Designing a minibinder for a DUF1476 domain-containing protein from Rhizobiaceae

Target sequence: MNALKLRANAHEIGYALDEKNQFLASARRNKRLGQWAGEMLGKSDVDAYADAVVLSGLERHNGEFAHIRRDFDSAGVGVSDEDIHSQMSNMLRDVLLEMRKV

Starting binder sequence: MTEEEKGIIEIEEGIKETKANIYRASVSQVAKLQFILAKYVTDEEIATRLFNELKPLRQEVERIRKEQEKENGGSN

The two are predicted to dock like this:
């Protein structure tokens, strides 16, 4: 998630993001994304899986997407890239709405 | 190729490998600290301070990566 896209989404809901909150929004979105993917993969510890996804996104650009894409492919989970991106967009919006409720 | 030339090449390759290893270890450590910040720190003032302390470390790691990409001949 790049800073420009984060600011555009925040502006649409009337939330001004500073750089620290851009970082937090991305990480929180990736936690939700990892939870969803962990459930789809049938992980016994969905929370631990989601933490690994968050870490992957922090280690490299698009690391969260690559992590989930690889595991979906390996497990034969038939979720398209489009569906993953749709989940990422929905979760980002939900995170930004929660953060706006200061 | 002379023994001197072989030695120079070995040193140059070793420097590149060492820089890459330092980069990999450093980005992993900074990412772990950023993860801890995002997961456990709820106090707004402390989160802001720690983010500001981690930011230059992340920027330094990224600068090293970009320098290594230039030294490796860039993209084809």
């Amino acid at each position: 998630m790049n800073a420009l896209k984060l600011r555009a989404n925040a502006h649409e809901i009337g939330y001004a993001l500073d750089e620290k909150n851009q970082f937090l929004a991305s990480a929180r979105r990736n936690k939700r994304l990892g939870q969803w993917a962990g459930e789809m993969l049938g992980k016994s510890d969905v929370d631990a899986y989601a933490d690994a996804v968050v870490l992957s996104g922090l280690e490299r650009h698009n690391g969260e997407f690559a992590h989930i894409r690889r595991d979906f492919d390996s497990a034969g989970v038939g979720v398209s890239d489009e569906d993953i991106h749709s989940q990422m967009s929905n979760m980002l919006r939900d995170v930004l709405l929660e953060m706006r409720k200061v | 190729m002379t023994e001197e030339e072989k030695g120079i090449i070995e040193i140059e390759e070793g420097i590149k490998e060492t820089k890459a290893n330092i980069y990999r270890a450093s980005v992993s450590q900074v990412a772990k600290l950023q993860f801890i910040l995002a997961k456990y720190v709820t106090d707004e003032e402390i989160a802001t301070r720690l983010f500001n302390e981690l930011k230059p470390l992340r920027q330094e790691v990224e600068r090293i990566r970009k320098e290594q990409e230039k030294e490796n001949g860039g993209s084809n």

All structures and binding outcomes here are computer predictions, not laboratory measurements.

1. The starting binder is the current lead. In its second helix, K32 grazes target L55, and F35 rests on target D51 and V54. What happens to predicted binding with K32→M and F35→I? It drops sharply. The mutant has no reliable pose, so its contacts cannot be read. Losing the broad aromatic ring may matter, but either replacement could be responsible.

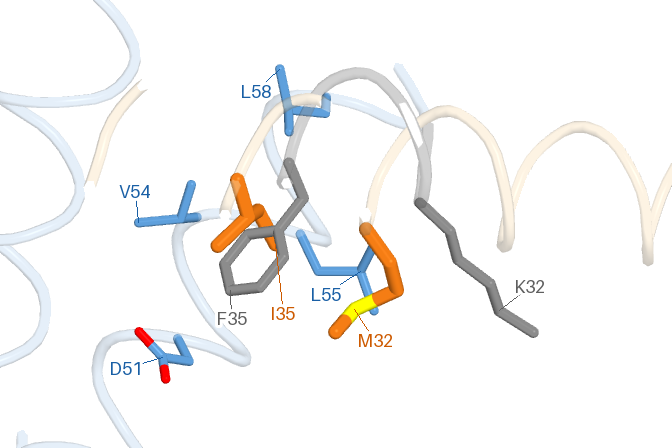
K32→M and F35→I near target D51, V54, L55 and L58, with old side chains gray, new ones orange and target residues blue. Throughout, dashed lines are the polar contacts of just the one model drawn; only those that persist from model to model count as bonds in the text.

2. In the same helix, binder A31 lies against target L58 and E59, and Q34 against target F23 and L58. Would A31→I with Q34→I be worth keeping? No, predicted binding declines steeply, and no dependable pose emerges. Isoleucine branches close to the backbone, which may be awkward where helices meet.

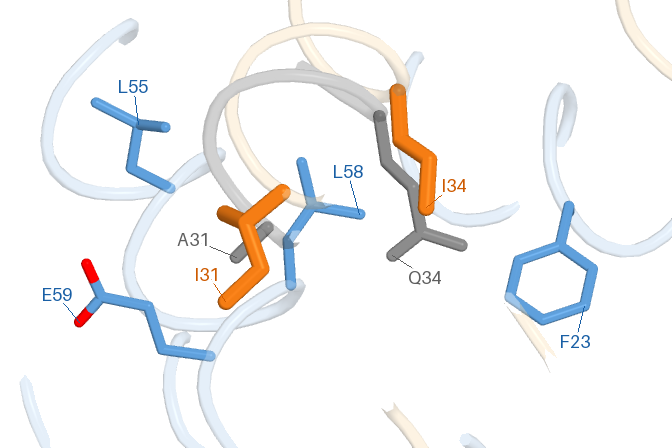
A31→I and Q34→I with target F23, L55, L58 and E59.

3. In the binder's third helix, A47 just reaches target K20, while F51 covers target E19, K20 and F23. Are A47→Y and F51→M together expected to enhance or reduce affinity? They are expected to reduce it greatly. The mutant cannot be placed with confidence. Flexible methionine may be a poor substitute for a flat ring, though tyrosine could also be at fault.

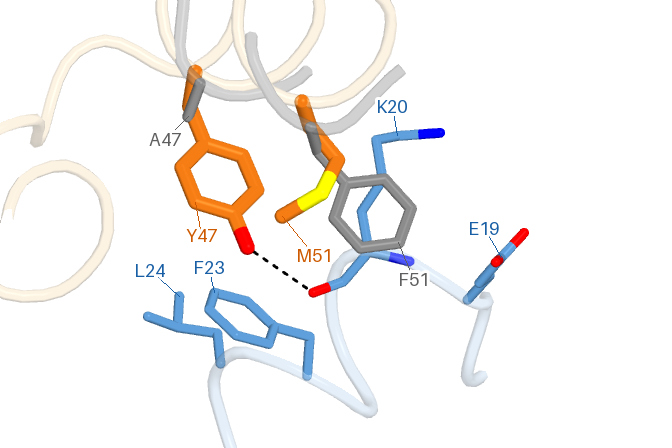
A47→Y and F51→M with target E19, K20, F23 and L24.

4. Binder A31 touches target L58 and E59, F35 touches target D51 and V54, and F51 spans target E19, K20 and F23. Is the mutant with A31→V, F35→I and F51→W a poorer binder than the current lead? Yes, it is predicted to be poorer. W51 keeps the same partners, but V31 loses E59, and I35 trades D51 for target L55 and L58. Binder L37 and A38 leave target F23, with L37 moving to target L24 and the backbone at 38 and 41 hydrogen-bonding to target R28. These gains apparently fail to repay the losses.

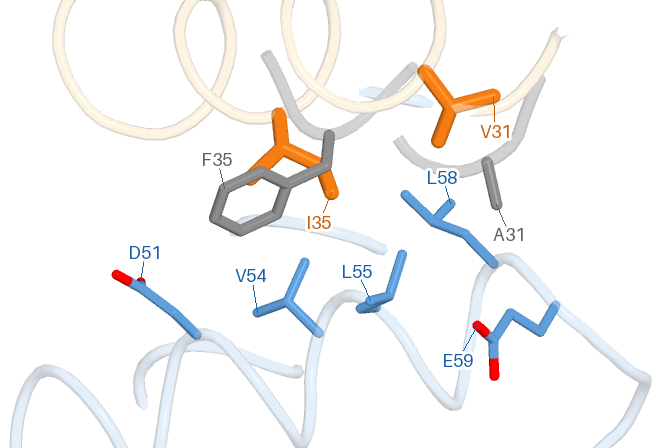
A31→V and F35→I with target D51, V54, L55, L58 and E59.

5. Binder F51 sits on target E19, K20 and F23, and binder R58 hydrogen-bonds to the backbone of target L58. Can F51→A with R58→E be regarded as beneficial? No, the pair is predicted to be highly detrimental. The pose shifts, A51 keeps only F23, and E58 merely brushes that residue. Binder E44 switches its salt bridge from target K20 to R28. Removing both a large ring and a hydrogen-bond donor probably leaves too little to hold the original pose.

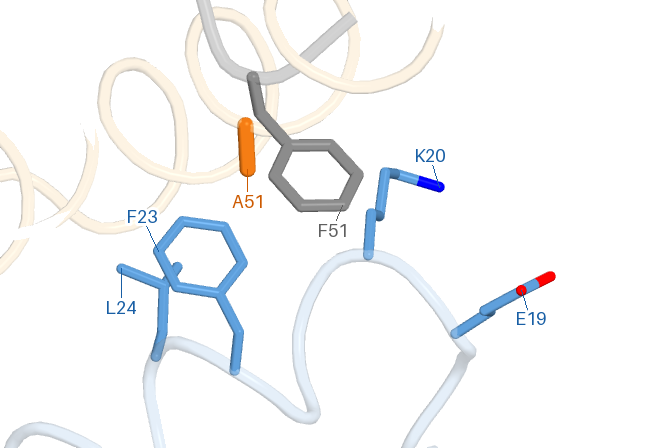
F51→A with target E19, K20, F23 and L24.

6. Binder L37 leans on target F23, K39 forms a salt bridge with target D51 near the positive target K31, and A47 grazes target K20. How does predicted binding respond to L37→F, K39→R and A47→K? It falls a long way. No trustworthy pose remains to explain why, although a larger residue at 37 might crowd F23.

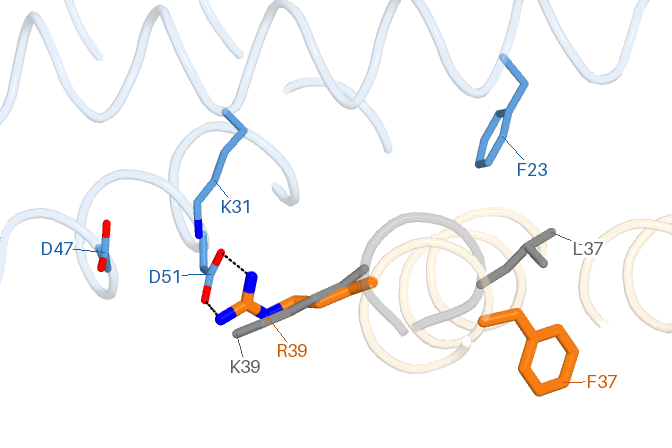
L37→F and K39→R with target F23, K31, D47 and D51.

7. Binder K32 only skims target L55, and F35 contacts target D51 and V54. If K32→V and F35→Y were adopted, would they be worth keeping? No, predicted binding is much weaker. V32 still skims L55, while Y35 hydrogen-bonds to D51 but loses V54. The hydroxyl may draw the ring off its nonpolar partner, though valine's poor fit in helices could contribute.

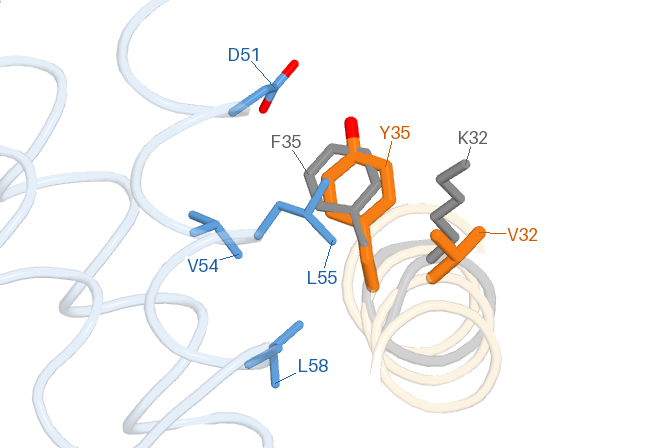
K32→V and F35→Y with target D51, V54, L55 and L58.

8. Binder V27 and A47 make glancing contact with target E59 and K20, respectively, and E67 has no steady partner. Should V27→I, A47→R and E67→L enhance or reduce affinity? They are expected to enhance it, and this mutant becomes the current lead. I27 settles against E59, R47 reaches target L24 despite the nearby positive target R28, and L67 stays off the target. Binder R65 gains hydrogen bonds to the backbone of target L58 and E59, while binder R58 leaves that backbone and takes over from K55 in pairing with target E19. The longer side chains may widen the interface, but none can be credited alone.

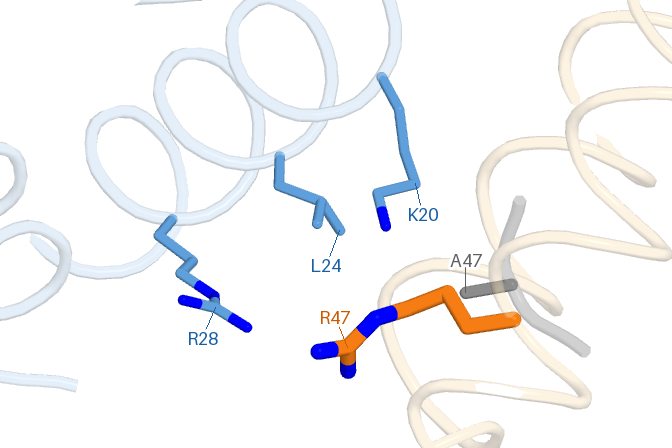
A47→R with target K20, L24 and R28.

9. Binder A31 still meets target L58 and E59, while N52 in the third helix has no lasting contact. Does the mutant with A31→L and N52→Y bind more poorly than the current lead? No, it is predicted to bind better, and both replacements are carried forward. L31 keeps alanine's partners, and Y52 lightly touches target E19 and K20. Binder F35 gains target L58, and binder K55 and R58 recover their original polar contacts, although I27, Q34 and K39 lose some packing. Position 31 evidently has room for leucine, but these mixed changes leave the cause of the gain uncertain.

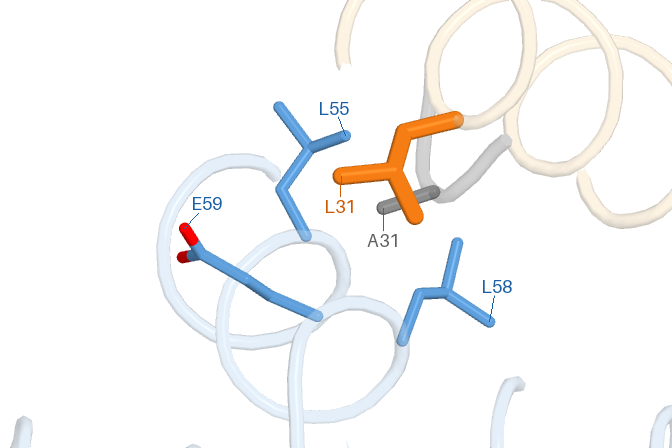
A31→L with target L55, L58 and E59.

10. Binder R47 lies along target K20 and L24, close to the positive charges of K20 and R28, and Y52 brushes target E19 and K20. Can R47→Y with Y52→Q be considered helpful? No, the predicted harm is large. Y47 keeps the packing and hydrogen-bonds to the K20 backbone, but Q52 has no steady contact. Binder L37 loses target F23, and binder R58 releases the target backbone to pair with E19. Those losses may outweigh any relief from charge repulsion.

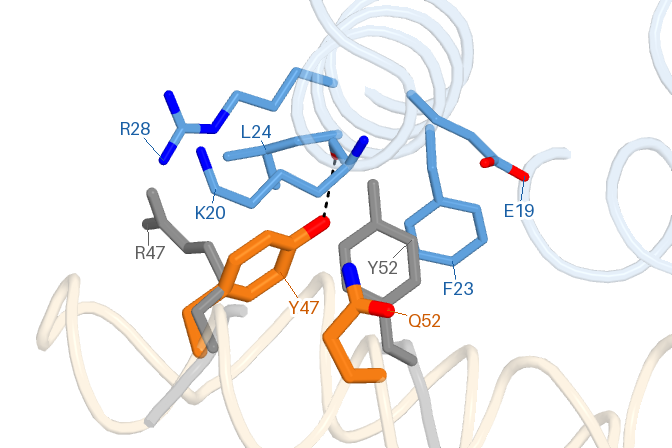
R47→Y and Y52→Q with target E19, K20, F23, L24 and R28.

11. Binder E44 forms a salt bridge with target K20, F51 covers target E19, K20 and F23, and R58 hydrogen-bonds to the backbone of target L58 and E59. What do E44→L, F51→L and R58→P do to predicted binding? It goes down sharply, with no reliable pose. The mutant gives up a charge, a ring and a hydrogen-bond donor at once, and proline may also disrupt the third helix.

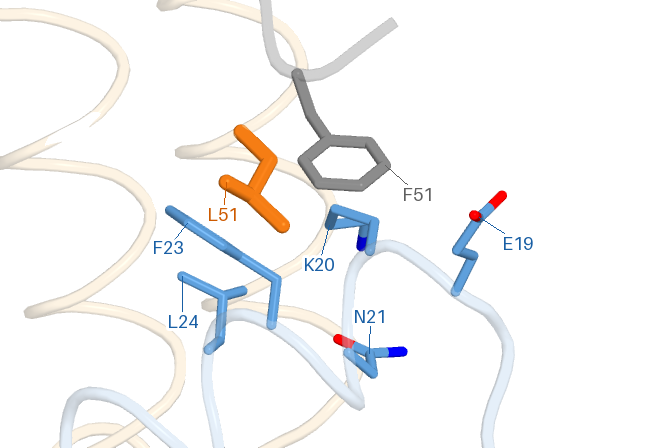
F51→L, laid onto the current lead's pose, with target E19, K20, F23 and L24.

12. Binder L31 presses on target L58 and E59, while K32 and the loop residue R24 lack steady contacts. Would R24→S, L31→A and K32→R be worth adopting? Yes, predicted binding improves, making this mutant the current lead. A31 keeps both partners, R32 grazes target L55, and S24 stays clear of the target. Binder Q34 regains target L58 as F35 loses it. Leucine at 31 thus appears dispensable, though such small contact changes do not explain the improvement.

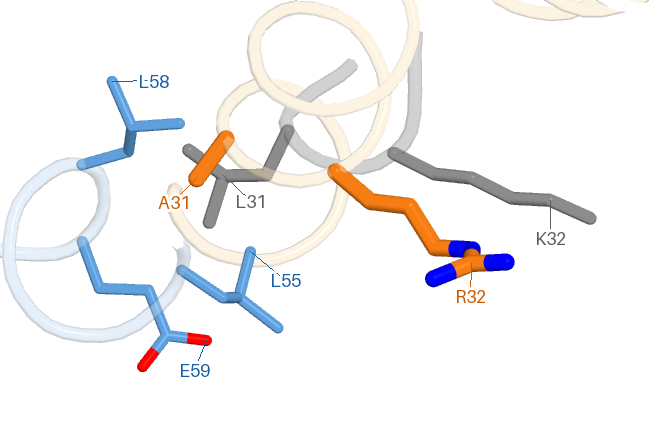
L31→A and K32→R with target L55, L58 and E59.

13. Binder F35 now rests on target D51, V54 and L55, R47 on target L24, and T48 on target K20. Are F35→M, R47→N and T48→E expected to raise or lower affinity? They are expected to lower it. Each new side chain keeps its predecessor's packing partners, so the contacts offer no clear explanation. Methionine and asparagine may simply cover those partners less fully.

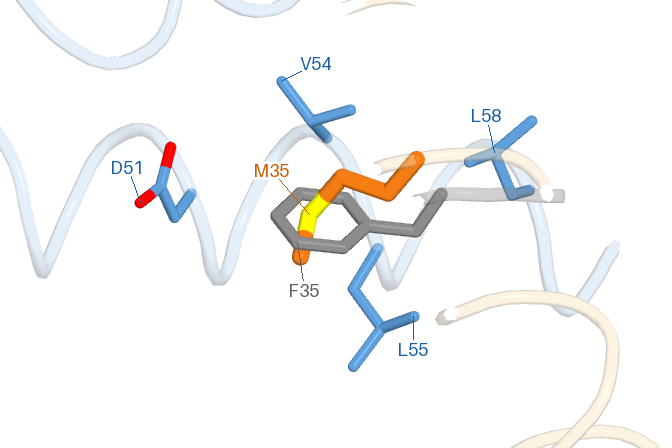
F35→M with target D51, V54, L55 and L58.

14. Binder R32 makes slight contact with target L55, and E44 pairs with target K20. Is the mutant with R32→K and E44→D a poorer binder? No, it is predicted to be about equivalent, and the current lead stays. K32 still grazes L55 and D44 preserves the salt bridge, though binder T48 loses K20. With both charges conserved, exact side-chain length seems to matter little here.

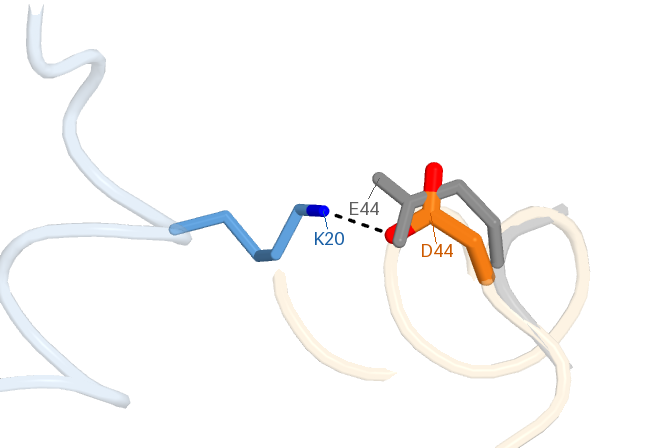
E44→D with target K20.

15. Binder Y23 sits in a loop without a steady partner, and I27 now only brushes target E59. Can Y23→Q with I27→V be regarded as beneficial? No, the pair is predicted to be largely inconsequential and is not carried forward. Q23 makes no lasting contact, and V27 brushes E59 as before. Both positions appear peripheral, which casts doubt on isoleucine's share in the gain of mutant 8.

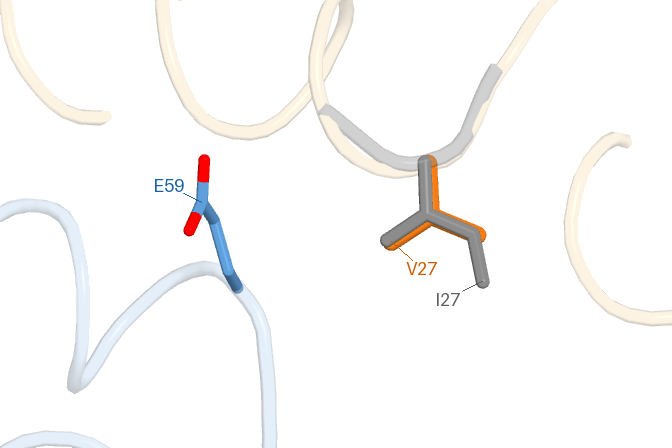
I27→V with target E59.

16. Binder A31 adjoins target L58 and E59, F35 covers target D51, V54 and L55, and R58 bonds to the backbone of target L58 and E59. Where does predicted binding go with A31→D, F35→M and R58→G? It goes far down, and the pose becomes uncertain. Aspartate would put a negative charge beside a leucine and a glutamate, while glycine removes the side-chain hydrogen bonds and may loosen the helix.

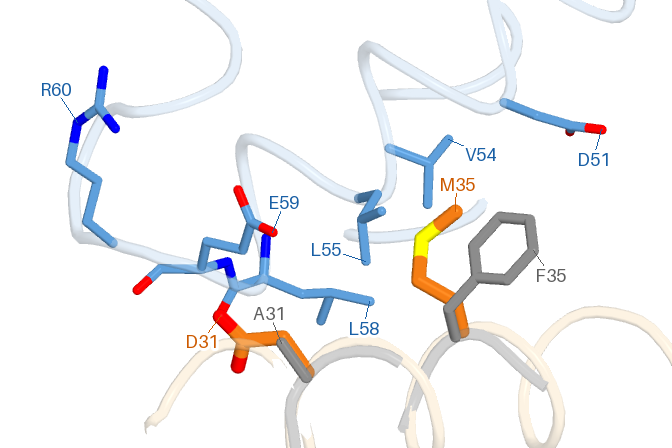
A31→D and F35→M, laid onto the current lead's pose, with target D51, V54, L55, L58 and E59.

17. Binder Q34 lies against target F23 and L58, and A38 against target F23. Would Q34→N with A38→L be worth keeping? No, predicted binding declines greatly. N34 keeps both partners and L38 adds target A27 and L58, but binder L37 loses F23. Despite further gains at binder I27, F35 and R65, leucine may be too bulky for this spot. Asparagine, which suits helices less well than glutamine, could share the blame.

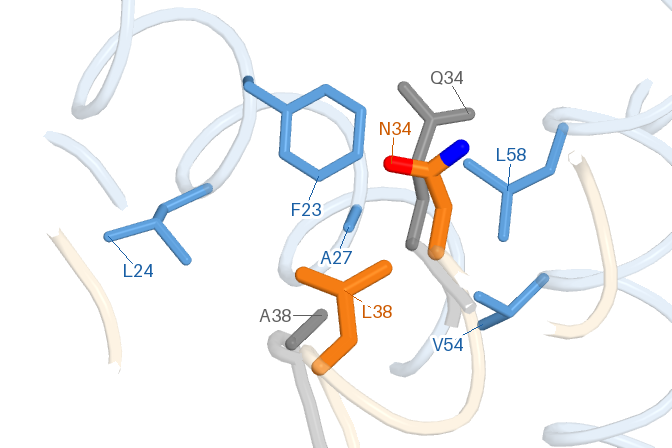
Q34→N and A38→L with target F23, L24, A27, V54 and L58.

The best design overall is mutant 12, predicted to bind far better than the start, with a confidently modelled interface. It carries R24→S, V27→I, K32→R, A47→R, N52→Y and E67→L.

Final binder sequence: MTEEEKGIIEIEEGIKETKANIYSASISQVARLQFILAKYVTDEEIRTRLFYELKPLRQEVERIRKLQEKENGGSN

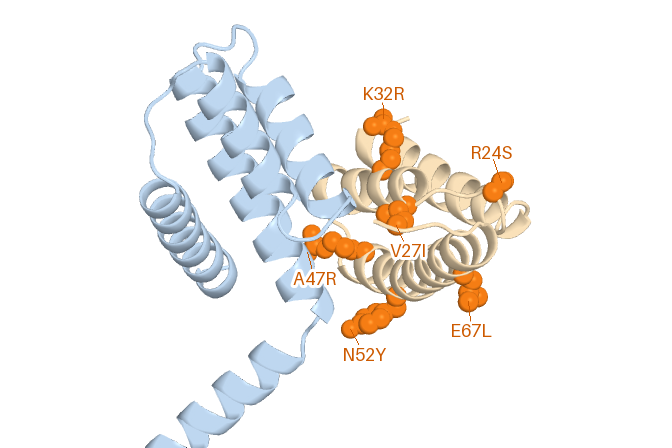
The final complex, with the target pale blue, the binder pale orange and side chains that differ from the start as orange spheres.

The predictions favor a binder that covers the target's nonpolar F23, L24, V54, L55 and L58. Phenylalanine is preferred at binder 35, over target D51, V54 and L55, and at binder 51, over target E19, K20 and F23. Every mutant replacing either ring is predicted to bind worse, though always alongside other replacements. Binder Q34, L37 and a small A38 gather around target F23, and alanine or leucine fits at 31.

Around this core, the predictions favor positive K39 and K55 opposite target D51 and E19, and either acidic residue at 44 opposite target K20. Binder R58 donates hydrogen bonds to the backbone of target L58 and E59, S28 hydrogen-bonds to E59, and the long R47 reaches target L24 despite nearby like charges. They argue against isoleucine, valine or aspartate at 31, bulk at 38, and combinations that remove R58 or pull L37 off target F23. Extra contacts alone do not ensure better predicted binding.